# Reading a nanobody interface on an NFACT domain

The nanobody in this study covered a mixed surface on a bacterial NFACT RNA-binding domain-containing protein. Strands supplied nonpolar side chains and acidic groups, while neighboring helices and loops added basic residues and the start of the chain.

Target sequence: MMPEVFEYVLPGDWIVLAGKTDADNDRLSLKIAKSDDWWFHVRGMPGSHVILRAKKGVEPDRETLKRAAAIAAYHSKARNGGVVAVSCTQARYVSKPPGAKPGTVSIRKEIVLKVHPGIEER

Starting nanobody (VHH): EVQLVESGGGLVQAGESLRLSCAASGSIRGAIIIGWYRQPPGKQREGVAAIYSGDTIFYAESVKGRFAISKANAKNTVYLQMNSLRPEDTAVYYCKVSRTRQTYWGQGTQVTVSS

A model of the two together, with the target as the first chain:
Amino acid sequence: MMPEVFEYVLPGDWIVLAGKTDADNDRLSLKIAKSDDWWFHVRGMPGSHVILRAKKGVEPDRETLKRAAAIAAYHSKARNGGVVAVSCTQARYVSKPPGAKPGTVSIRKEIVLKVHPGIEER
Amino acid sequence: EVQLVESGGGLVQAGESLRLSCAASGSIRGAIIIGWYRQPPGKQREGVAAIYSGDTIFYAESVKGRFAISKANAKNTVYLQMNSLRPEDTAVYYCKVSRTRQTYWGQGTQVTVSS
């Protein structure tokens, strides 16, 4: 089945994709994401996997990373809460442990961003 | 607004090839998802092939190795090369372009594969 995702465009024409289901999350994180793409997920609770597409020769600034993290928080159980801790790493550091359930992955080289849930439209 | 017009469908025998084209009325360079979907007789529309932003390509398992999606940004055109066609590939094929939370669909082109 074709992966289903939510799509967002951030200032600077940065593309963000968010998975809709656990199976979509796996395909997004493991098949659609490229090694240098940025990966986001709320810490310690269910939520979408979120990918910020890397641009060749351009690093996202802190505000861009925080906006992508806010989208991950928006697509989580913490959507209507206050500040949410969001894990951030590059897709190369995301892997599927043998036998893991759909939507469950392991990550390395995590940084944590604290953000309010929200989408760029505000 | 982007208008999409598919062409290249038709009636062919099993094992033959067709190439579908989808001409866009505007630029497809910034599209987030560009894809082909199909609706077989009496069934719901299903995804066939898509190009995601960053040029990642995904194929439905049933067409992998037989179909190839491509695009020509300078021509605002998306292609689907369909090789080794089977009767079960019979469907109306639709082009889809997504950009900035807007999704555009073509009107569809019929592909009929006889045995």

Numbering runs sequentially along each chain and follows no antibody scheme. In the starting model, the binder's CDR1 lay on target strand residues E7, V9 and I15. CDR2 reached from M2 and P3 to the target's helical R27 and I32 and loop residues K34 and R53, while CDR3 met E121.

Every structure and binding outcome here comes from computation, not from experiment. Each variant was compared with the parent, the best design up to that point, and all edits refer to the binder.

## 1. F58E

F58E was predicted to be harmful. In the parent, this CDR2 phenylalanine rested against target M2, P3 and R27, whereas the variant could not be docked with confidence. Glutamate might seem a natural partner for R27, but it probably made a poor cover for the nonpolar methionine and proline. The parent was kept.

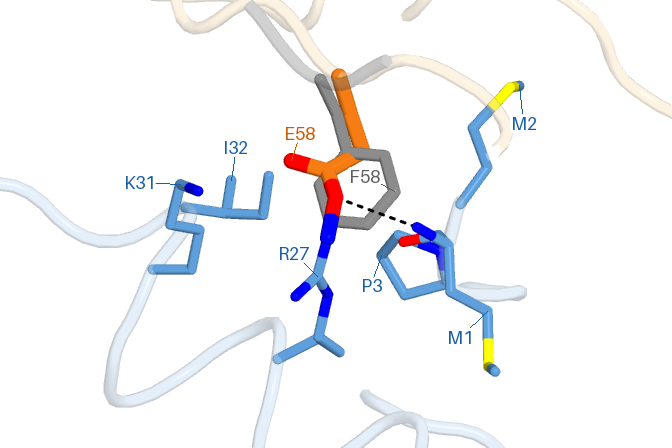
F58E near target M2, P3 and R27, with the old side chain in gray, the new one in orange and target residues in blue. Dashes in these pictures mark polar contacts in a single prediction; only those that persist from model to model count as bonds in the text.

## 2. S53R

Predicted affinity decreased with S53R. The CDR2 serine had touched target I15 and hydrogen-bonded through its backbone to target R53. No reliable pose emerged for the variant, perhaps because a long, positive side chain was ill suited to a spot between an isoleucine and another arginine.

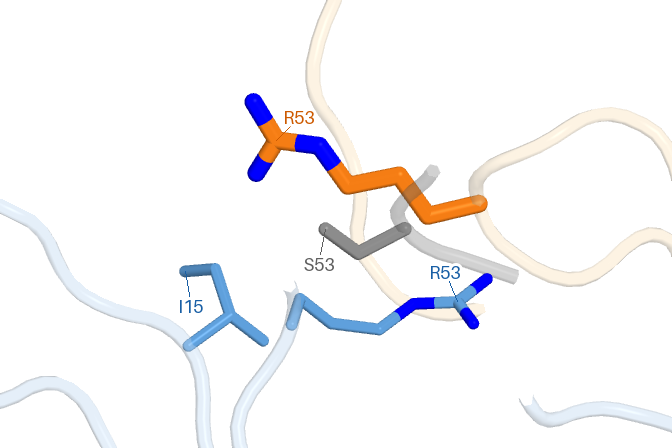
S53R beside target I15 and R53.

## 3. T100S

T100S, in CDR3, was predicted to be helpful. Threonine had only grazed target V9, and serine likewise just brushed E7, V9 and E121. Next door, binder R101 gained packing against target Y8. Removing a methyl group may have let the loop settle differently, since the serine's own contacts explained little. This variant became the parent.

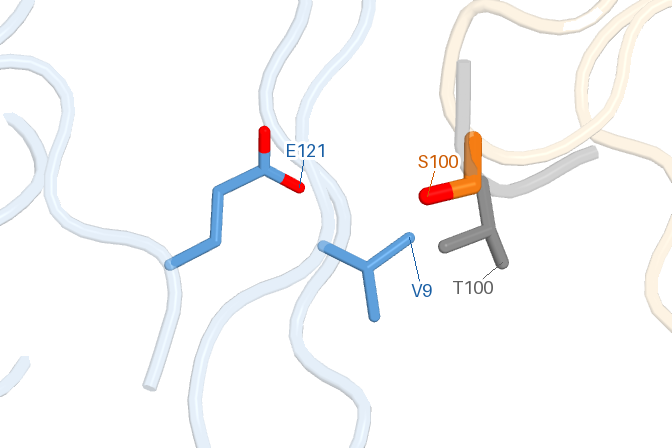
T100S with target V9 and E121.

## 4. I33V + F58E

Together, I33V + F58E were predicted to be severely damaging. Binder I33 in CDR1 had leaned on target E7, and F58 on M2, P3 and R27, but the variant's placement was uncertain. F58E had already been unfavorable alone. Shortening the isoleucine may have added to the loss, though its effect was not isolated.

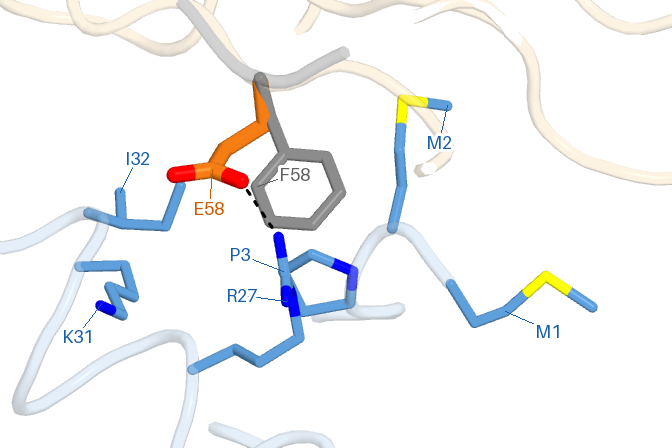
The F58E edit of this pair, near target M2, P3 and R27.

## 5. F58Y

F58Y was predicted to be harmless, with no clear gain. Tyrosine preserved the packing on target M2, P3 and R27, extended it to M1 and I32, and hydrogen-bonded to the M1 backbone. The position apparently accepted a polar tip when the ring remained, but extra contacts did not make a better design. The parent retained F58.

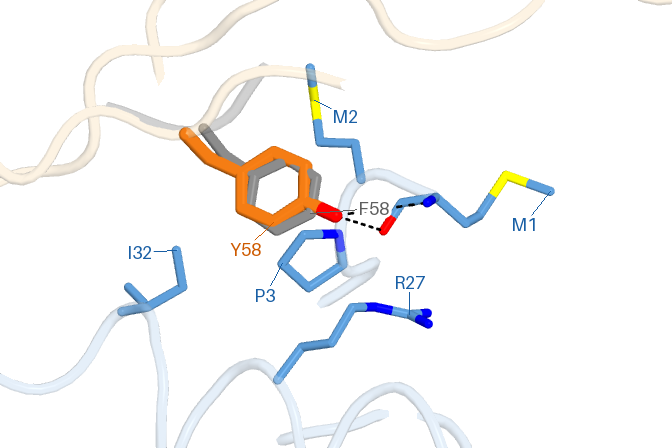
F58Y among target M1, M2, P3, R27 and I32.

## 6. R101V

With R101V, predicted affinity decreased sharply. The CDR3 arginine had lain against target Y8 and formed a salt bridge with E121, and its replacement left no trustworthy model of the complex. Valine has neither the reach nor the charge to engage that glutamate, which suggests that the arginine helped anchor CDR3.

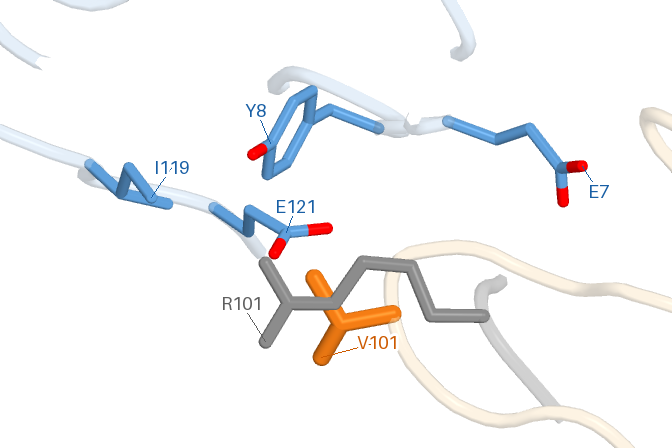
R101V near target E7, Y8 and E121.

## 7. S53F + F58L

The combination S53F + F58L was computed to be highly favorable. Where serine had packed only on target I15, phenylalanine reached I15, L17, I32, I51 and R53. L58 kept hold of target M2 and P3 while exchanging R27 for I32. Binder D55 also gained salt bridges to target K34 and R53, although binder G54 lost its hydrogen bond to K34 and T56 lost its bond to the target's I32 backbone.

Filling a largely aliphatic pocket with a ring is a plausible source of the gain, but the edits came together and neither can take sole credit. Both were carried into the new parent.

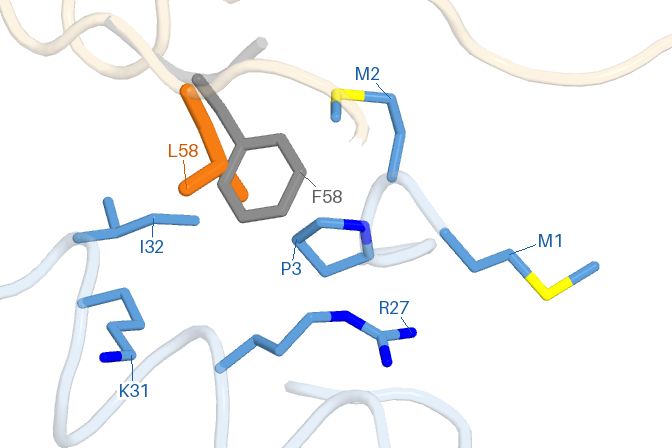
The F58L edit of this pair, near target M2, P3, R27 and I32.

## 8. T56S

T56S was predicted to be tolerated, leaving the design about level with the parent. Like threonine, serine touched target I32 and hydrogen-bonded to target R53, and it added a bond to that isoleucine's backbone. The methyl group therefore seemed dispensable at this CDR2 position. T56 stayed.

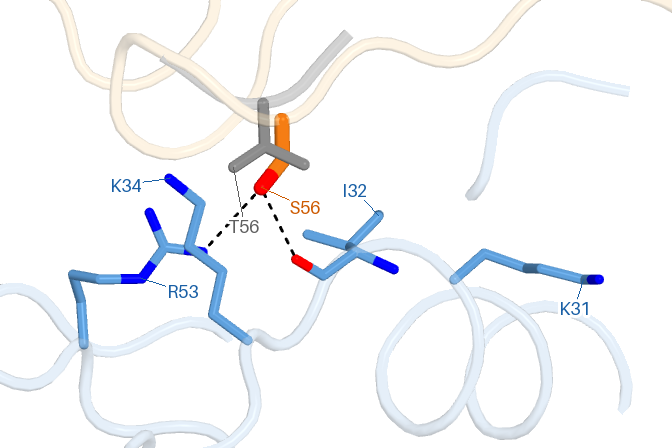
T56S beside target K31, I32, K34 and R53.

## 9. Y52W

Y52W was expected to hurt binding badly. The CDR2 tyrosine had packed on target P3 and I32 and hydrogen-bonded to the P3 backbone. Tryptophan extended the packing to V5 and L17 but gave up that bond.

Its neighbors changed too: binder F53 lost target I51, and T56 left target I32 and R53 for a hydrogen bond to K34. The larger ring may have disturbed the fit of the whole loop.

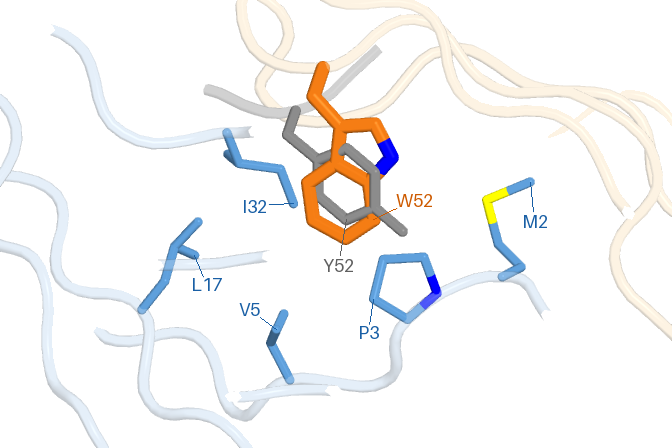
Y52W among target P3, V5, L17 and I32.

## 10. F53V + S98R

Predicted affinity fell steeply for F53V + S98R. The parent's F53 had occupied the pocket around target I15, L17 and I51, and S98 in CDR3 had hydrogen-bonded to target E7. The variant yielded no dependable pose. Valine may have underfilled the pocket, and arginine may have been too bulky despite complementing E7 in charge; their shares could not be separated.

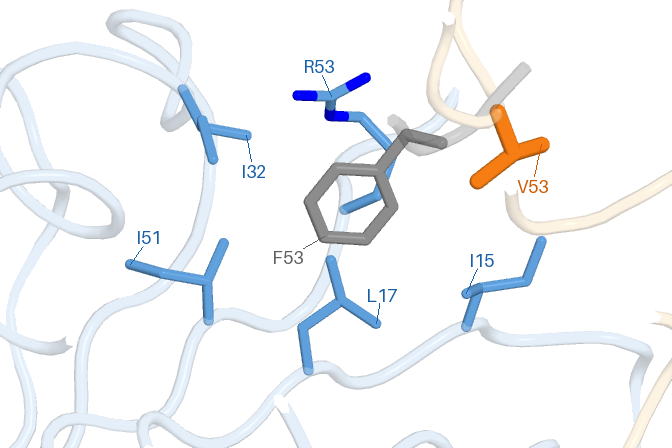
The F53V edit, with the variant laid onto the parent's pose, near target I15, L17, I32, I51 and R53.

## 11. D55A

D55A was computed to be strongly unfavorable. The CDR2 aspartate had formed salt bridges with target K34 and R53, whereas alanine scarcely reached K34. Binder Y52 gained contact with target M2, and T56 a hydrogen bond to the target's I32 backbone, but these evidently could not replace a negative charge beside basic residues.

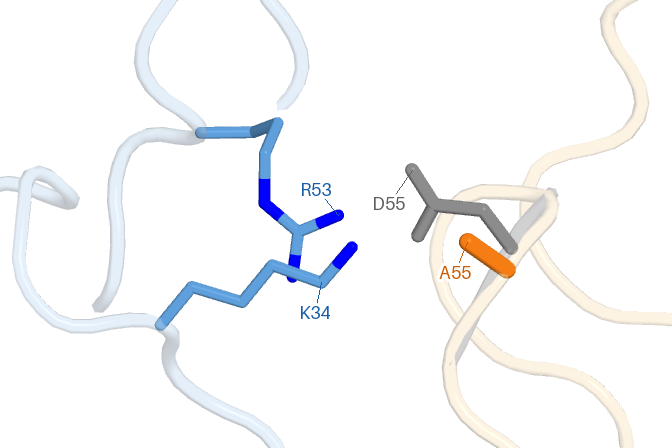
D55A facing target K34 and R53.

## 12. I33Y + L58V

The pair I33Y + L58V was predicted to be damaging. Tyrosine packed on target E7 as isoleucine had, while the shorter valine kept target I32 but lost M2 and P3. Elsewhere, binder I32 gained packing on V9, K96 a salt bridge to E4, and S100 a hydrogen bond to E121. Uncovering the start of the target chain may have outweighed these additions, although the tyrosine could also have contributed.

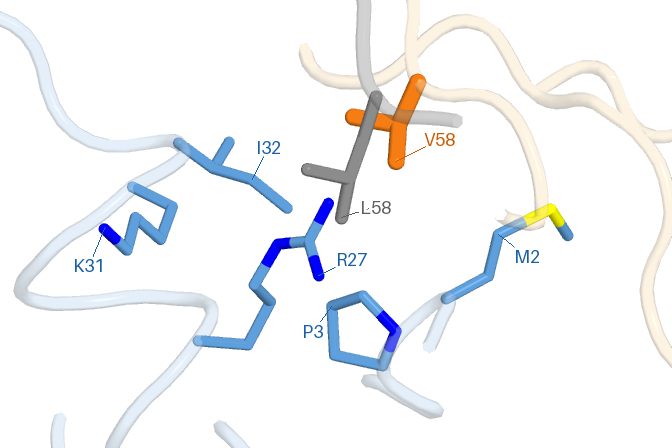
The L58V edit of this pair, near target M2, P3 and I32.

## 13. F53L

F53L decreased predicted affinity. Leucine still touched target I15, L17 and R53, but no longer reached I32 or I51, and binder T56 lost its hydrogen bond to target R53. Because this edit stood alone, it suggested that nonpolar character was not enough: the pocket also seemed to reward the size and shape of phenylalanine.

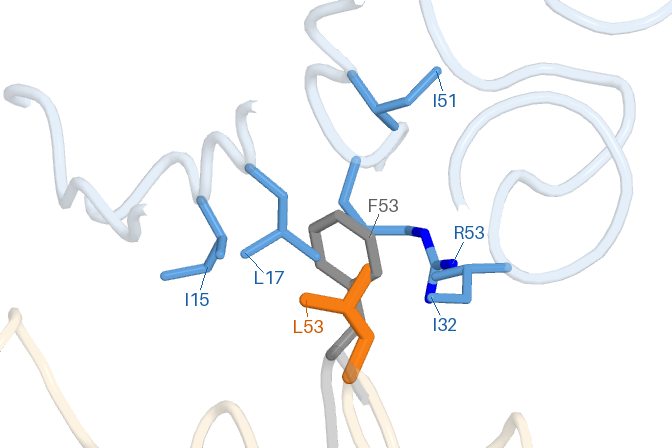
F53L among target I15, L17, I32, I51 and R53.

## 14. F53Q

F53Q was predicted to be very harmful. The ring's packing around target I15, L17 and I51 gave way to a complex that could not be modelled confidently. Glutamine probably fared worse than leucine because, besides removing the ring, it offered a polar amide to aliphatic side chains that cannot hydrogen-bond with it.

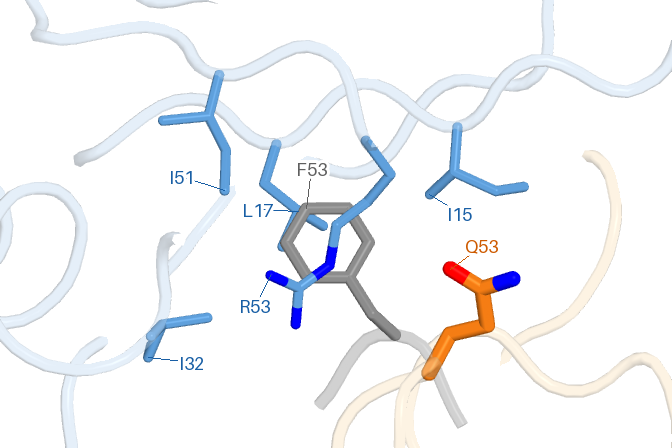
F53Q beside target I15, L17, I32, I51 and R53.

## 15. G30S

G30S was expected to help binding. Neither glycine nor serine at this CDR1 position made a lasting contact with the target. However, binder Y52 gained packing on target M2, and R99 in CDR3 gained packing on V9 and a backbone hydrogen bond to E7. Serine restricts a backbone more than glycine does and may have steadied the loops, but the contacts did not establish a mechanism. The variant became the parent.

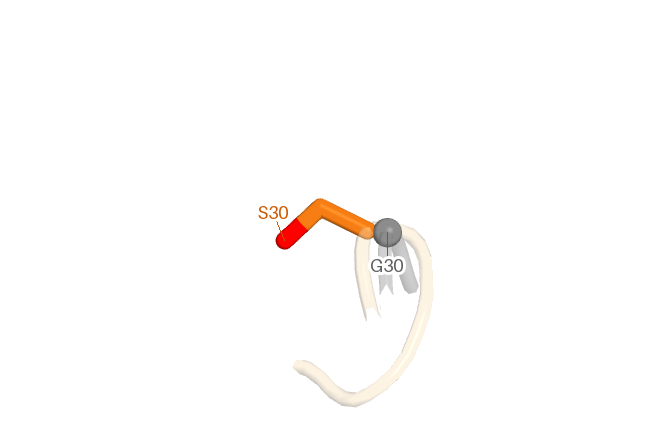
G30S, with no target residue close enough to be drawn.

## 16. F53L + S98D

F53L + S98D was computed to be very unfavorable. Of the phenylalanine's partners, leucine retained only target L17 and R53. Aspartate replaced the serine's hydrogen bond to target E7 with a close approach of like charges, and binder R99 lost its contacts with E7, V9 and D13. F53L alone had cost less in the previous parent, so repulsion from E7 plausibly deepened the loss.

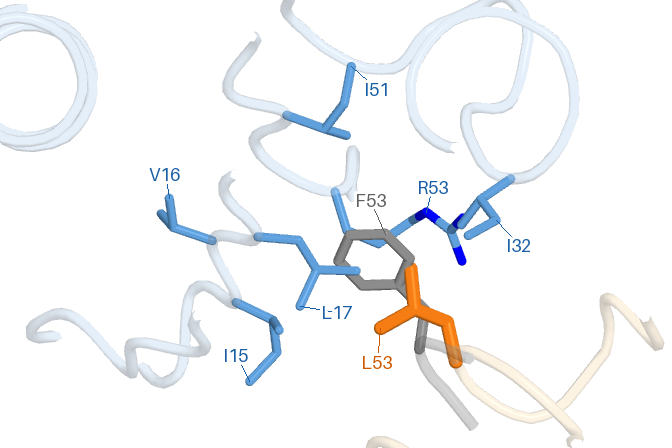
The F53L edit of this pair, near target I15, L17, I51 and R53.

## 17. I33F

Predicted affinity went down with I33F. The ring still lay on target E7, and binder I32 and Y52 gained packing on V9 and V5, respectively. Yet S98 now touched E7 without hydrogen-bonding, and R99 lost both its backbone bond to E7 and its packing on V9. Extra bulk in CDR1 may have interfered with the fit of CDR3 against this strand.

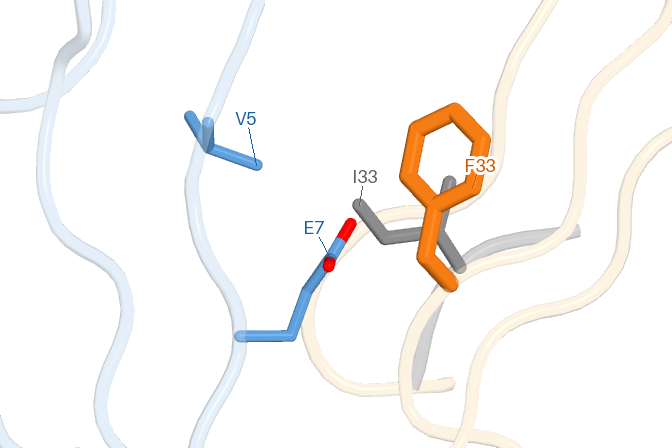
I33F next to target V5 and E7.

## 18. D55K

Reversing a charge with D55K was predicted to be highly damaging. The salt bridges to target K34 and R53 disappeared, and lysine found no stable partner. Binder F53 also lost target I51, while R99 lost its hold on E7 and V9. Since alanine had also been very costly, the missing carboxylate may explain much of this, with repulsion a possible further burden.

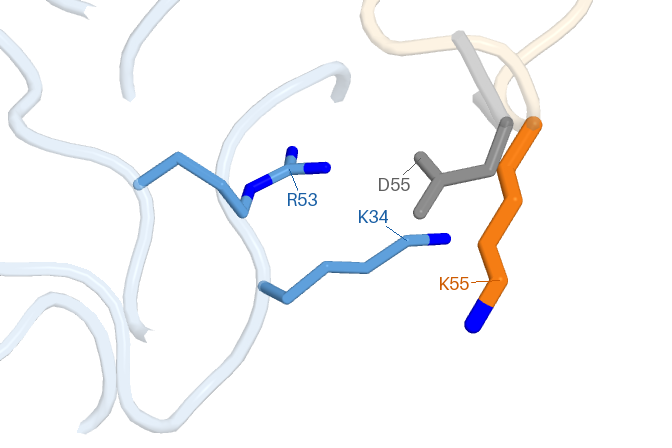
D55K near target K34 and R53.

## 19. L58E

L58E brought a large decrease in predicted affinity. Glutamate formed a salt bridge with target R27 and still touched target I32, but abandoned M2 and P3. Binder Y37 picked up M2 and R101 gained a backbone bond to E7, while K64 came close to the like-charged R27. Binder I33 and S98 lost their interactions with E7, and Y52 lost M2. The new ion pair apparently could not repay the lost nonpolar packing and the rearrangement.

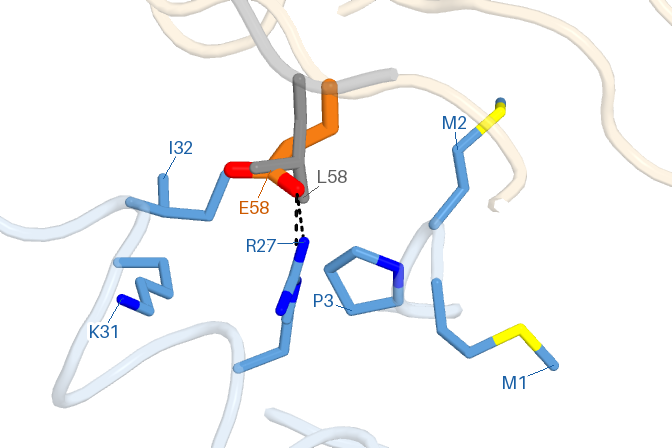
L58E among target M2, P3, R27 and I32.

## The resulting design

The best design overall was variant 15, carrying G30S + S53F + F58L + T100S. Its interface was modelled with confidence, and its predicted binding was far better than that of the starting nanobody.

Final nanobody: EVQLVESGGGLVQAGESLRLSCAASGSIRSAIIIGWYRQPPGKQREGVAAIYFGDTILYAESVKGRFAISKANAKNTVYLQMNSLRPEDTAVYYCKVSRSRQTYWGQGTQVTVSS

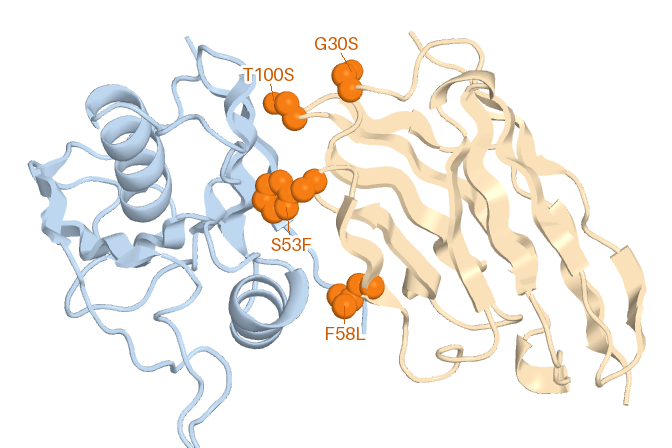
The whole final complex, with the target in pale blue, the binder in pale orange and side chains that differ from the start as orange spheres.

## What the predictions favor on this target

In CDR2, the predictions favor phenylalanine at binder position 53, filling the pocket of target I15, L17, I32, I51 and R53. They also favor an acidic D55 facing target K34 and R53, and Y52 bonded to the P3 backbone. Position 58 appears to need enough nonpolar surface to cover M2 and P3, as leucine, phenylalanine and tyrosine did. Position 56 accepts threonine or serine.

Along the target's acidic side, the models favor isoleucine at binder position 33 and a small hydrogen-bonding S98, both against E7, with R101 paired to E121. R99 completes this region by reaching E7, V9 and D13. Serine is preferred at positions 30 and 100, possibly through loop shape.

The predictions argue against smaller or polar replacements for F53, glutamate at 58, loss of the charge at 55 or 101, and bulkier rings at 33 or 52. An acid at 98 also looks risky, though it was tested only in a pair. Added contacts are not expected to help when they displace the packing and hydrogen bonds already in place.